Mutating an antibody Fv against a C-type lysozyme inhibitor domain

The surface this antibody Fv covers is a stretch of strands and loops, with exposed hydrophobic side chains beside serines and acidic residues. It belongs to a C-type lysozyme inhibitor domain-containing protein from unclassified Rhodocyclales, and the sequence may be a single domain of it. All structures and binding outcomes here are computer predictions, not measurements.

Target: MFAGVALVVAGCAVQPQSPQALSYRCDDGREFAVSVAPSGGEASIEIARMRFSLVADPAAAPGEQFSCSMLTLRRQGDLASVDMEGSQHFSNCRIKR

Starting Fv: VH: QVQLVQSGAEVKKPGSSVKVSCKASGGILVIHLISWVRQAPGQGLEWMGWILPILDKTNYAQKFQGRVIITADESSNTAYMELNSLKSEDTAVYYCAKLSQKLKVTKKGVTHKESYIWGQGTMVTVSS VL: DIVLTQTPLSLPVSLGDQASISCRSSQSFPPSFGRSRFHWYLQKPGQSPKLLIYKASDRASGVPDRFSGSGSGTDFTLKISRVEAEDLGVYFCSQRSPSGSRTFGAGTKLELK

Co-folded model of the target and the binder:
């Protein structure tokens, strides 16, 4: 082990999720937060204090679509939507500033 | 894999209420959309409503609005459907159900492979 | 609410026949939206309904390839290329509205002549 590996052991191989979490507000006033990993290959979404790990869709434009077994996050520009359990429950969501 | 186990059969008098339970095992209920569907003897399926507990969101069929209450309890991992002011026409098998999805990732993209999980059904008989 | 009209309501067949069941929705949606919310179920006597086809054309796990679904807009079809005894029962179509409410068709009973 190694100064870099004490670093690696602590998380060099597993970079923390981006601190640049973005909050969205949707049509019905619901909110969620998204954090995209620096690689762009993974993301997390926080809904009602539950955190879901997502993987990027290789067929979609970078940063625009992420999924897990229960949900799909779609983003384009400042707009987003989330499908959960086969239906869209978060519609016309916009970044909060 | 999530399994849904419902409470046992009930015999009720007109004007009373029934509360059917739907306990999930093998998964966390509150992150899932749980639907309630009933089927009167010899009749088709009739959707009553659903709950998505993580969003504190319910949706009721217009026919049952005002008579049905669908709830969920995180601590017991159980959903409930309560139907009030029972009539003989409410005699039916009551089912809870949820969509089950698996994520499939390929170089052509991401898809969800779907199945649907039903509880075993609860017979509610309303007779005087 | 969406109204789903199934035809026929009863479909007598001999084993080995082709079968076709239609379901018409009272509301039209953009094609991918409508298809994503349209499903077929099979209920055998004494059993809970089981998902057969989801998103109008995708077979659920364990469903043989003799079952196929098609359609978009308001018109959806389920076909069975060669009916087997295990296929007998009642077939229901279902669709969810944009608000999340769901409707079932009245059912089509597939039965032996």
């Amino acid at each position: 082990m190694f100064a870099g590996v004490a670093l690696v052991v602590a998380g060099c191989a597993v970079q923390p999720q981006s601190p640049q979490a973005l909050s969205y507000r949707c049509d019905d006033g619901r909110e969620f937060a998204v954090s995209v990993a620096p690689s762009g290959g993974e993301a997390s979404i926080e809904i009602a204090r539950m955190r879901f790990s997502l993987v990027a869709d290789p067929a979609a434009a970078p940063g625009e679509q992420f999924s897990c077994s229960m949900l799909t996050l779609r983003r384009q520009g400042d707009l987003a939507s989330v499908d959960m359990e086969g239906s869209q429950h978060f519609s016309n969501c916009r970044i909060k500033r | 894999q999530v399994q849904l186990v419902q409470s046992g059969a009930e015999v009720k008098k007109p004007g009373s209420s029934v509360k059917v339970s739907c306990k999930a095992s093998g998964g966390i209920l509150v992150i899932h959309l749980i639907s309630w569907v009933r089927q009167a003897p010899g009749q088709g399926l009739e959707w009553m409503g659903w709950i998505l507990p993580i969003l504190d969101k319910t949706n009721y069929a217009q026919k049952f609005q005002g008579r049905v209450i669908i709830t969920a309890d995180e601590s017991s991992n159980t959903a409930y459907m309560e139907l009030n002011s029972l009539k003989s026409e409410d005699t039916a098998v009551y089912y809870c159900a949820k969509l089950s999805q698996k994520l499939k990732v390929t170089k052509k993209g991401v898809t969800h492979k779907e199945s649907y999980i039903w509880g075993q059904g609860t017979m509610v008989t309303v007779s005087s | 609410d969406i109204v789903l009209t199934q035809t026929p309501l009863s479909l007598p067949v001999s084993l080995g026949d082709q079968a076709s069941i239609s379901c018409r929705s009272s509301q039209s949606f953009p094609p991918s939206f409508g298809r994503s919310r349209f499903h077929w179920y099979l209920q055998k006597p004494g059993q809970s309904p089981k998902l057969l086809i989801y998103k109008a054309s995708d077979r659920a796990s364990g469903v043989p390839d003799r079952f196929s679904g098609s359609g978009s807009g308001t018109d959806f079809t389920l076909k069975i290329s060669r009916v087997e005894a295990e296929d007998l029962g009642v077939y229901f179509c279902s669709q969810r509205s944009p608000s999340g409410s769901r409707t079932f068709g009245a059912g089509t009973k597939l039965e032996l002549k």

Numbering runs sequentially along each chain, not by an antibody scheme, and binder residues are marked heavy or light. Initially, heavy I31 and I54 cover target M50 and F52, heavy L52 and L55 meet target H89, and heavy CDR3 reaches target D57, P58 and S67 to S69. Each candidate is compared with the parent, the best design so far.

Suppose you could order heavy K107P + light G100L: does it bind better or worse than the parent? Better; predicted binding improves. Light L100, in CDR3, rests against target S87, where glycine made no steady contact, and heavy L33 gains a backbone hydrogen bond to target E85. Heavy P107, like the lysine, only grazes the target. The added packing may help, though neither mutation is tested alone. Both carry forward.

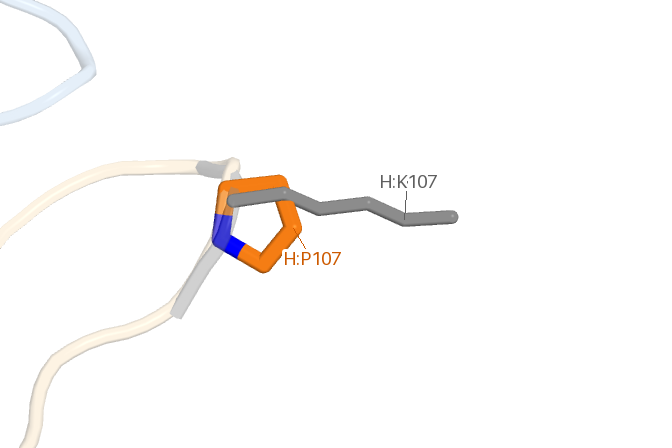
Heavy K107P, with no target residue near enough to draw; close-ups show old side chains gray, new ones orange and target residues blue. The close-ups each come from a single predicted structure, whose polar contacts are dashed; only those that persist from model to model count as bonds in the text.

True or false: heavy L52F + G109L would boost affinity. False; predicted affinity falls sharply. In the parent, heavy L52 lies against target H89 and heavy G109 skims target D57 to A59. The candidate has no reliable pose, so contacts cannot explain the loss.

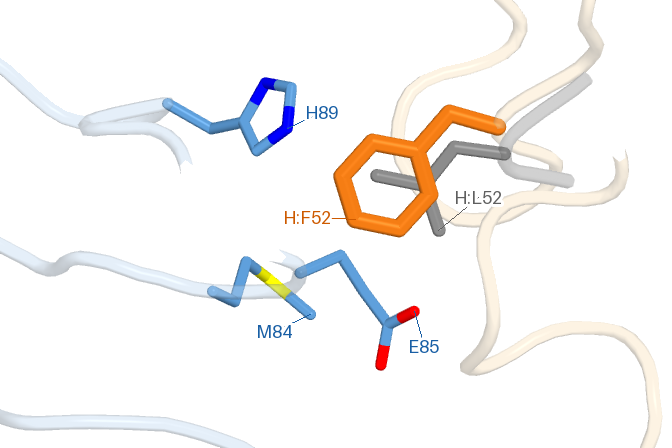
Heavy L52F laid onto the parent's pose, near target M84, E85 and H89.

Is heavy I31Q + I54D + K108Y a better, worse or equivalent binder? A much worse one, by prediction. The pose shifts: both new polar residues meet target R49, the aspartate through a salt bridge, replacing the isoleucines' contacts with target M50 and F52. Heavy position 108 stays peripheral. The salt bridge apparently cannot replace the hydrophobic cover.

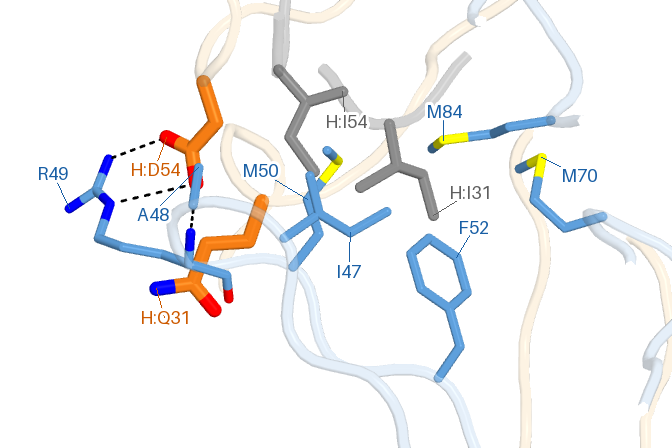
Heavy I54D and I31Q amid target R49, M50, F52 and M70.

Does heavy P107K + light S36P + light L100G hurt binding? No, predicted binding is essentially unchanged. Light position 100 loses target S87, heavy W50 picks up target H89, and the other mutated residues make no steady contact. Since this undoes both earlier mutations, neither looks indispensable. The parent stays.

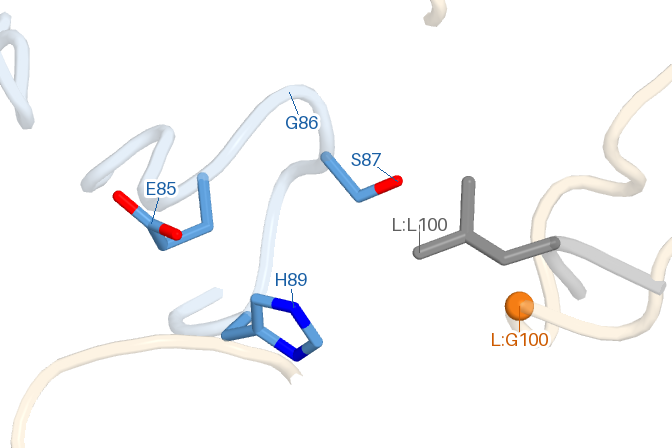
Light L100G beside target E85, G86, S87 and H89.

Does heavy I54M + heavy V110I + light G34A bind less or more avidly? Far less avidly, in the model. Heavy M54 keeps target F52 but trades target M50 for I47 and M84. Heavy I110 adds packing on target P58 and S67 but loses the backbone hydrogen bond to target D57. Light A34 makes no steady contact. Either lost interaction could matter.

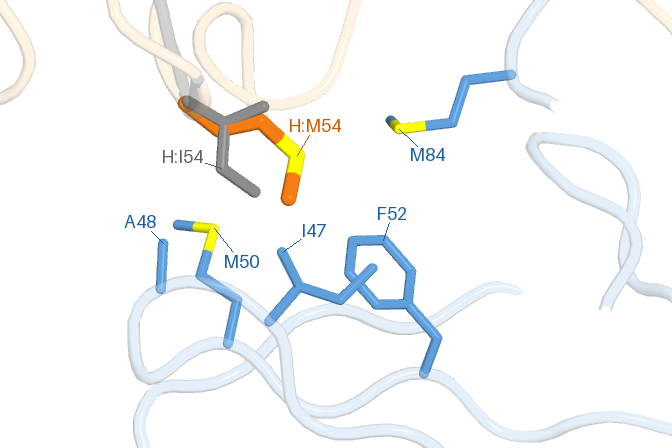
Heavy I54M among target I47, M50, F52 and M84.

Would heavy I54L + Q101R bind better or worse than the parent? Neither; the prediction is about the same. Heavy L54 keeps target M50 and F52 and extends to I47 through R49, suggesting leucine can do isoleucine's job. Heavy R101 only brushes the surface, as glutamine did, and heavy L33 loses its hydrogen bond to target E85. Neither mutation is kept.

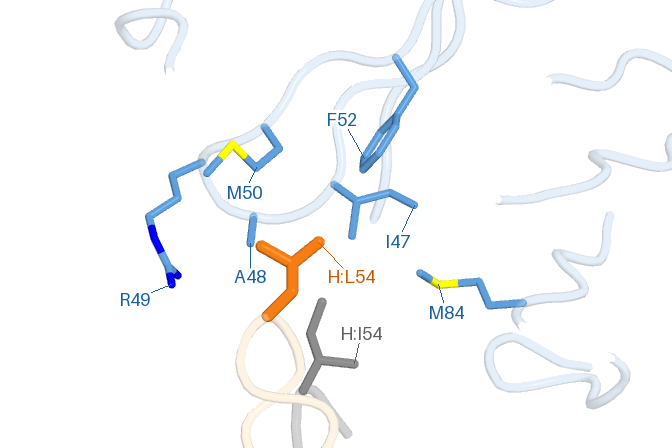
Heavy I54L with target I47, A48, R49, M50 and F52.

True or false: heavy V30R + L52F + Q101R would raise affinity. True, predicted affinity goes up. Heavy R30 hydrogen-bonds to the backbone of target A48, where valine had no steady contact. Heavy F52 spans target M84, E85 and H89, plausibly filling more space than leucine, and heavy L55 gains target M84. Heavy R101 remains marginal. Credit cannot be divided, but the earlier setback with heavy L52F now points toward heavy G109L or that pairing. This becomes the parent.

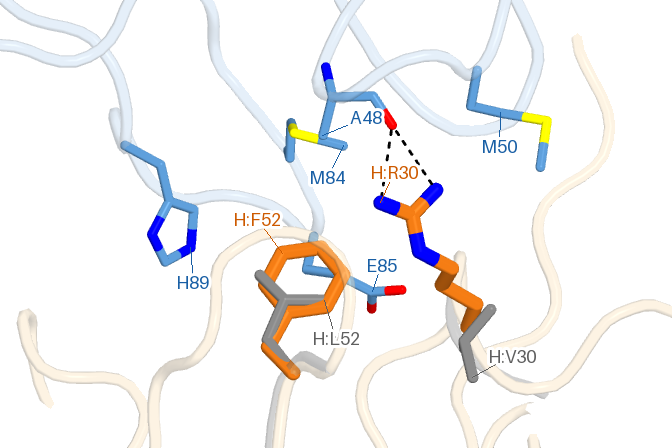
Heavy L52F and V30R near target A48, M84, E85 and H89.

How does heavy R101T + P107F + V110L rate: better, worse or equivalent? Equivalent, as modelled. Heavy T101 gains a hydrogen bond to the target S69 backbone, while heavy F107 finds no steady partner. Heavy L110 keeps the backbone bond to target D57 and adds target V55 and P58, but heavy V105 lets go of that proline. Gains elsewhere, including a light R96 salt bridge to target E85, bring no net benefit, so the parent remains.

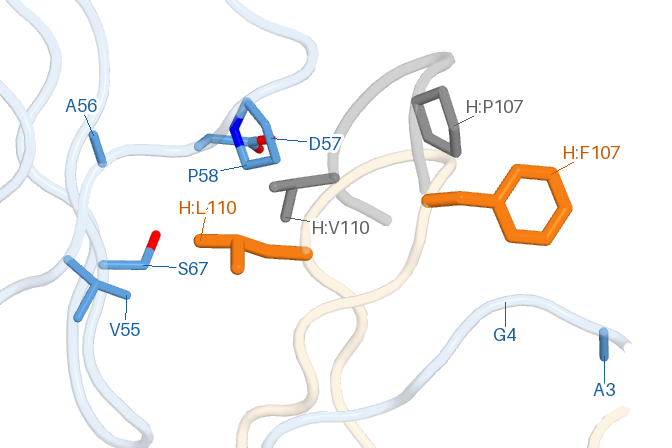
Heavy V110L and P107F with target V55, D57, P58 and S67.

Does heavy L55G + heavy K57D + light R96K hurt binding? Yes, it is predicted to hurt badly. Glycine gives up heavy L55's packing on target M84, H89 and F90 and its backbone bond to target R30. Heavy D57 removes a like-charge pairing with target R30 but loses the hydrogen bond to target H89. Light K96 loses arginine's bond to the target E85 backbone. Any electrostatic relief seems outweighed.

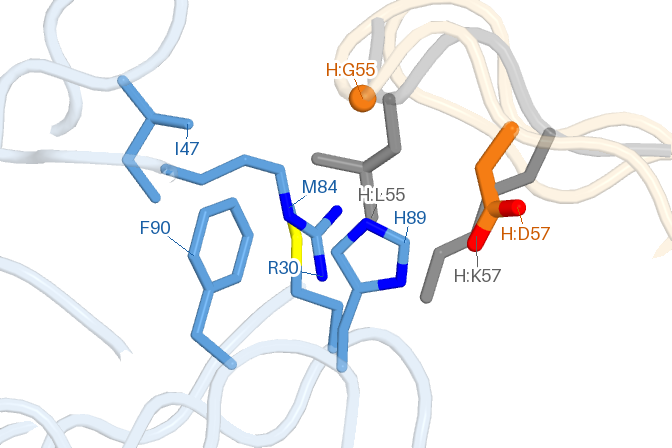
Heavy L55G and K57D facing target R30, M84, H89 and F90.

Is binding less or more avid with heavy H32P + heavy T106D + light L100Y? Much less avid, by prediction. Light Y100 extends from target S87 to Q88 and H89, and both heavy positions remain marginal contacts. However, heavy R30, I31 and I54 lose target A48, M70 and F52, respectively. Proline may distort heavy CDR1, or tyrosine may shift the fit.

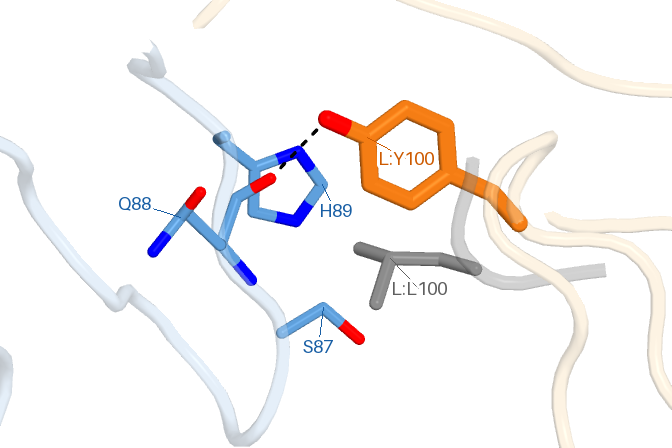
Light L100Y by target S87, Q88 and H89, with the parent laid onto the new pose.

Does light R37Q + P98F bind better or worse? Neither; modelled binding is about the same. Light Q37, in CDR1, preserves arginine's hydrogen bond to the target G86 backbone, so the charge seems unnecessary. Light F98 drops proline's backbone bond to target S87 at no evident cost. The parent stands.

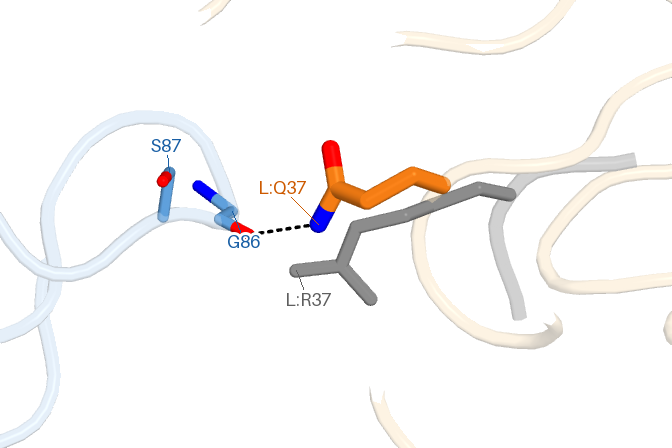
Light R37Q next to target G86 and S87.

True or false: heavy I54L + light R37I would strengthen binding. False; predicted affinity stays level. Heavy L54 again holds target M50 and F52. Light I37 cannot make the side-chain bond to target G86, but light R96 takes up that backbone, perhaps compensating. Neither mutation carries forward.

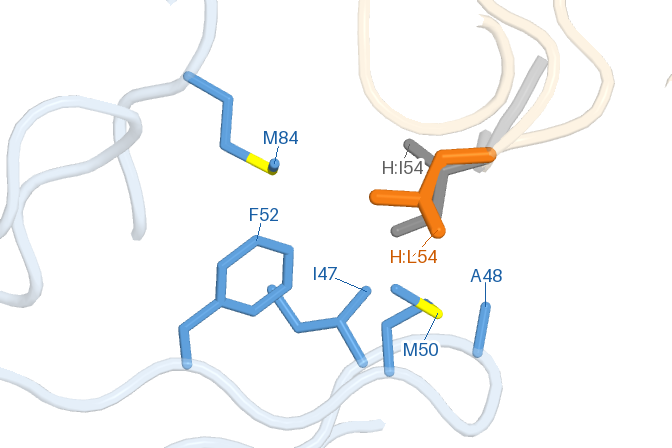
Heavy I54L against target A48, M50, F52 and M84.

Evaluate heavy L55Q + light L100N: better, worse or equivalent? A far worse binder, as computed. The new amides hydrogen-bond to target R30 and S87, respectively, but heavy Q55 keeps only target F90 among leucine's packing partners. Heavy F52 also slips off target H89, and heavy L33 loses its packing on target E85. As with glycine, the result suggests heavy position 55 needs hydrophobic bulk.

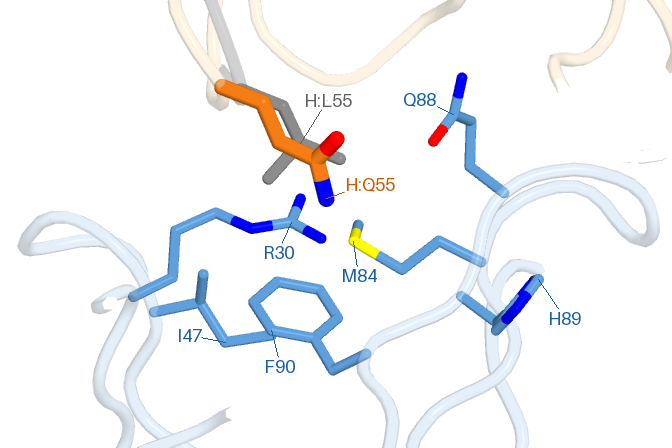
Heavy L55Q near target R30, M84, H89 and F90.

Does heavy F52G + light L100F harm binding? Yes, the predicted harm is large. Heavy G52 abandons target M84, E85 and H89, probably leaving a gap, while light F100 only skims target G86 and S87, without leucine's packing. Either could contribute.

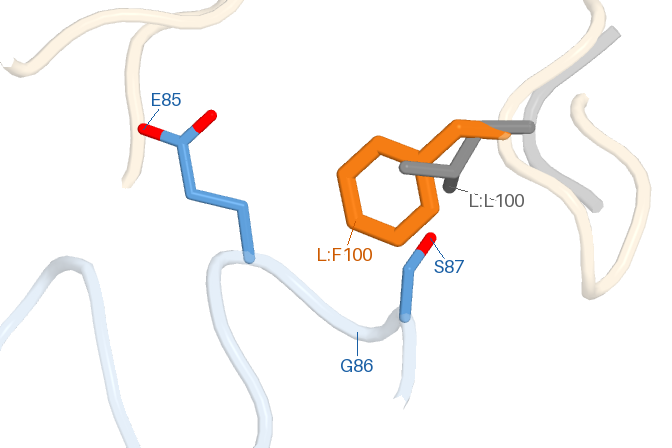
Light L100F by target E85, G86 and S87, with the parent laid onto the new pose.

Would heavy L33T + F52W bind less or more avidly? Less avidly, the model predicts. Heavy T33 adds a hydrogen bond to target E85, and heavy W52 retains phenylalanine's partners, though light L100 loses target S87. The contacts do not clearly explain the drop; tryptophan may be too bulky, or threonine too small.

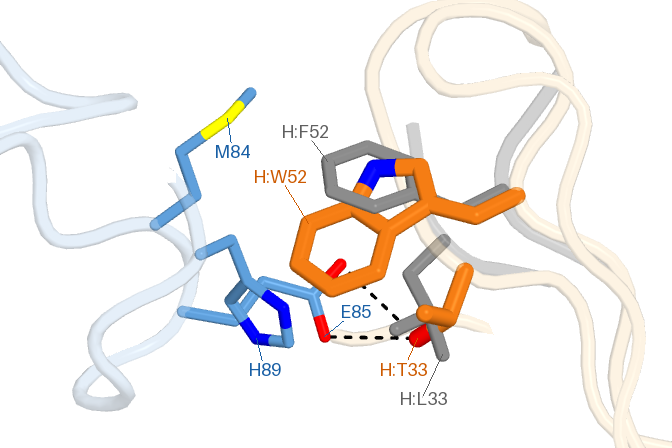
Heavy F52W and L33T beside target M84, E85 and H89.

The best design carries heavy V30R + L52F + Q101R + K107P and light G100L. It is predicted to bind better than the start, with a confidently modelled interface.

Final Fv: VH: QVQLVQSGAEVKKPGSSVKVSCKASGGILRIHLISWVRQAPGQGLEWMGWIFPILDKTNYAQKFQGRVIITADESSNTAYMELNSLKSEDTAVYYCAKLSRKLKVTPKGVTHKESYIWGQGTMVTVSS VL: DIVLTQTPLSLPVSLGDQASISCRSSQSFPPSFGRSRFHWYLQKPGQSPKLLIYKASDRASGVPDRFSGSGSGTDFTLKISRVEAEDLGVYFCSQRSPSLSRTFGAGTKLELK

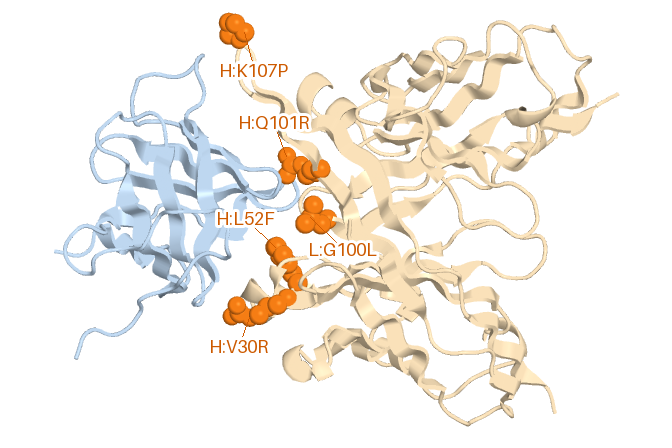
The final complex, with the target pale blue, the binder pale orange and side chains that differ from the start as orange spheres.

The predictions favor hydrophobic cover on two patches. Over target M50 and F52, that means isoleucine at heavy 31 and isoleucine or leucine at heavy 54. Over target M84, H89 and F90, it means leucine at heavy 55, with phenylalanine alongside at heavy 52. Around these, they favor heavy L33 against target E85, heavy R30 reaching the target A48 backbone, and valine or leucine at heavy 110 keeping its backbone bond to target D57. Heavy 101 and 107 and light 37 and 98 appear tolerant.

Although mutations always come in combination, the predictions argue against polar residues at heavy 31, 54 or 55, glycine at heavy 52 or 55, and aromatics at light 100. On this target, an added hydrogen bond or salt bridge does not appear to repay lost hydrophobic packing.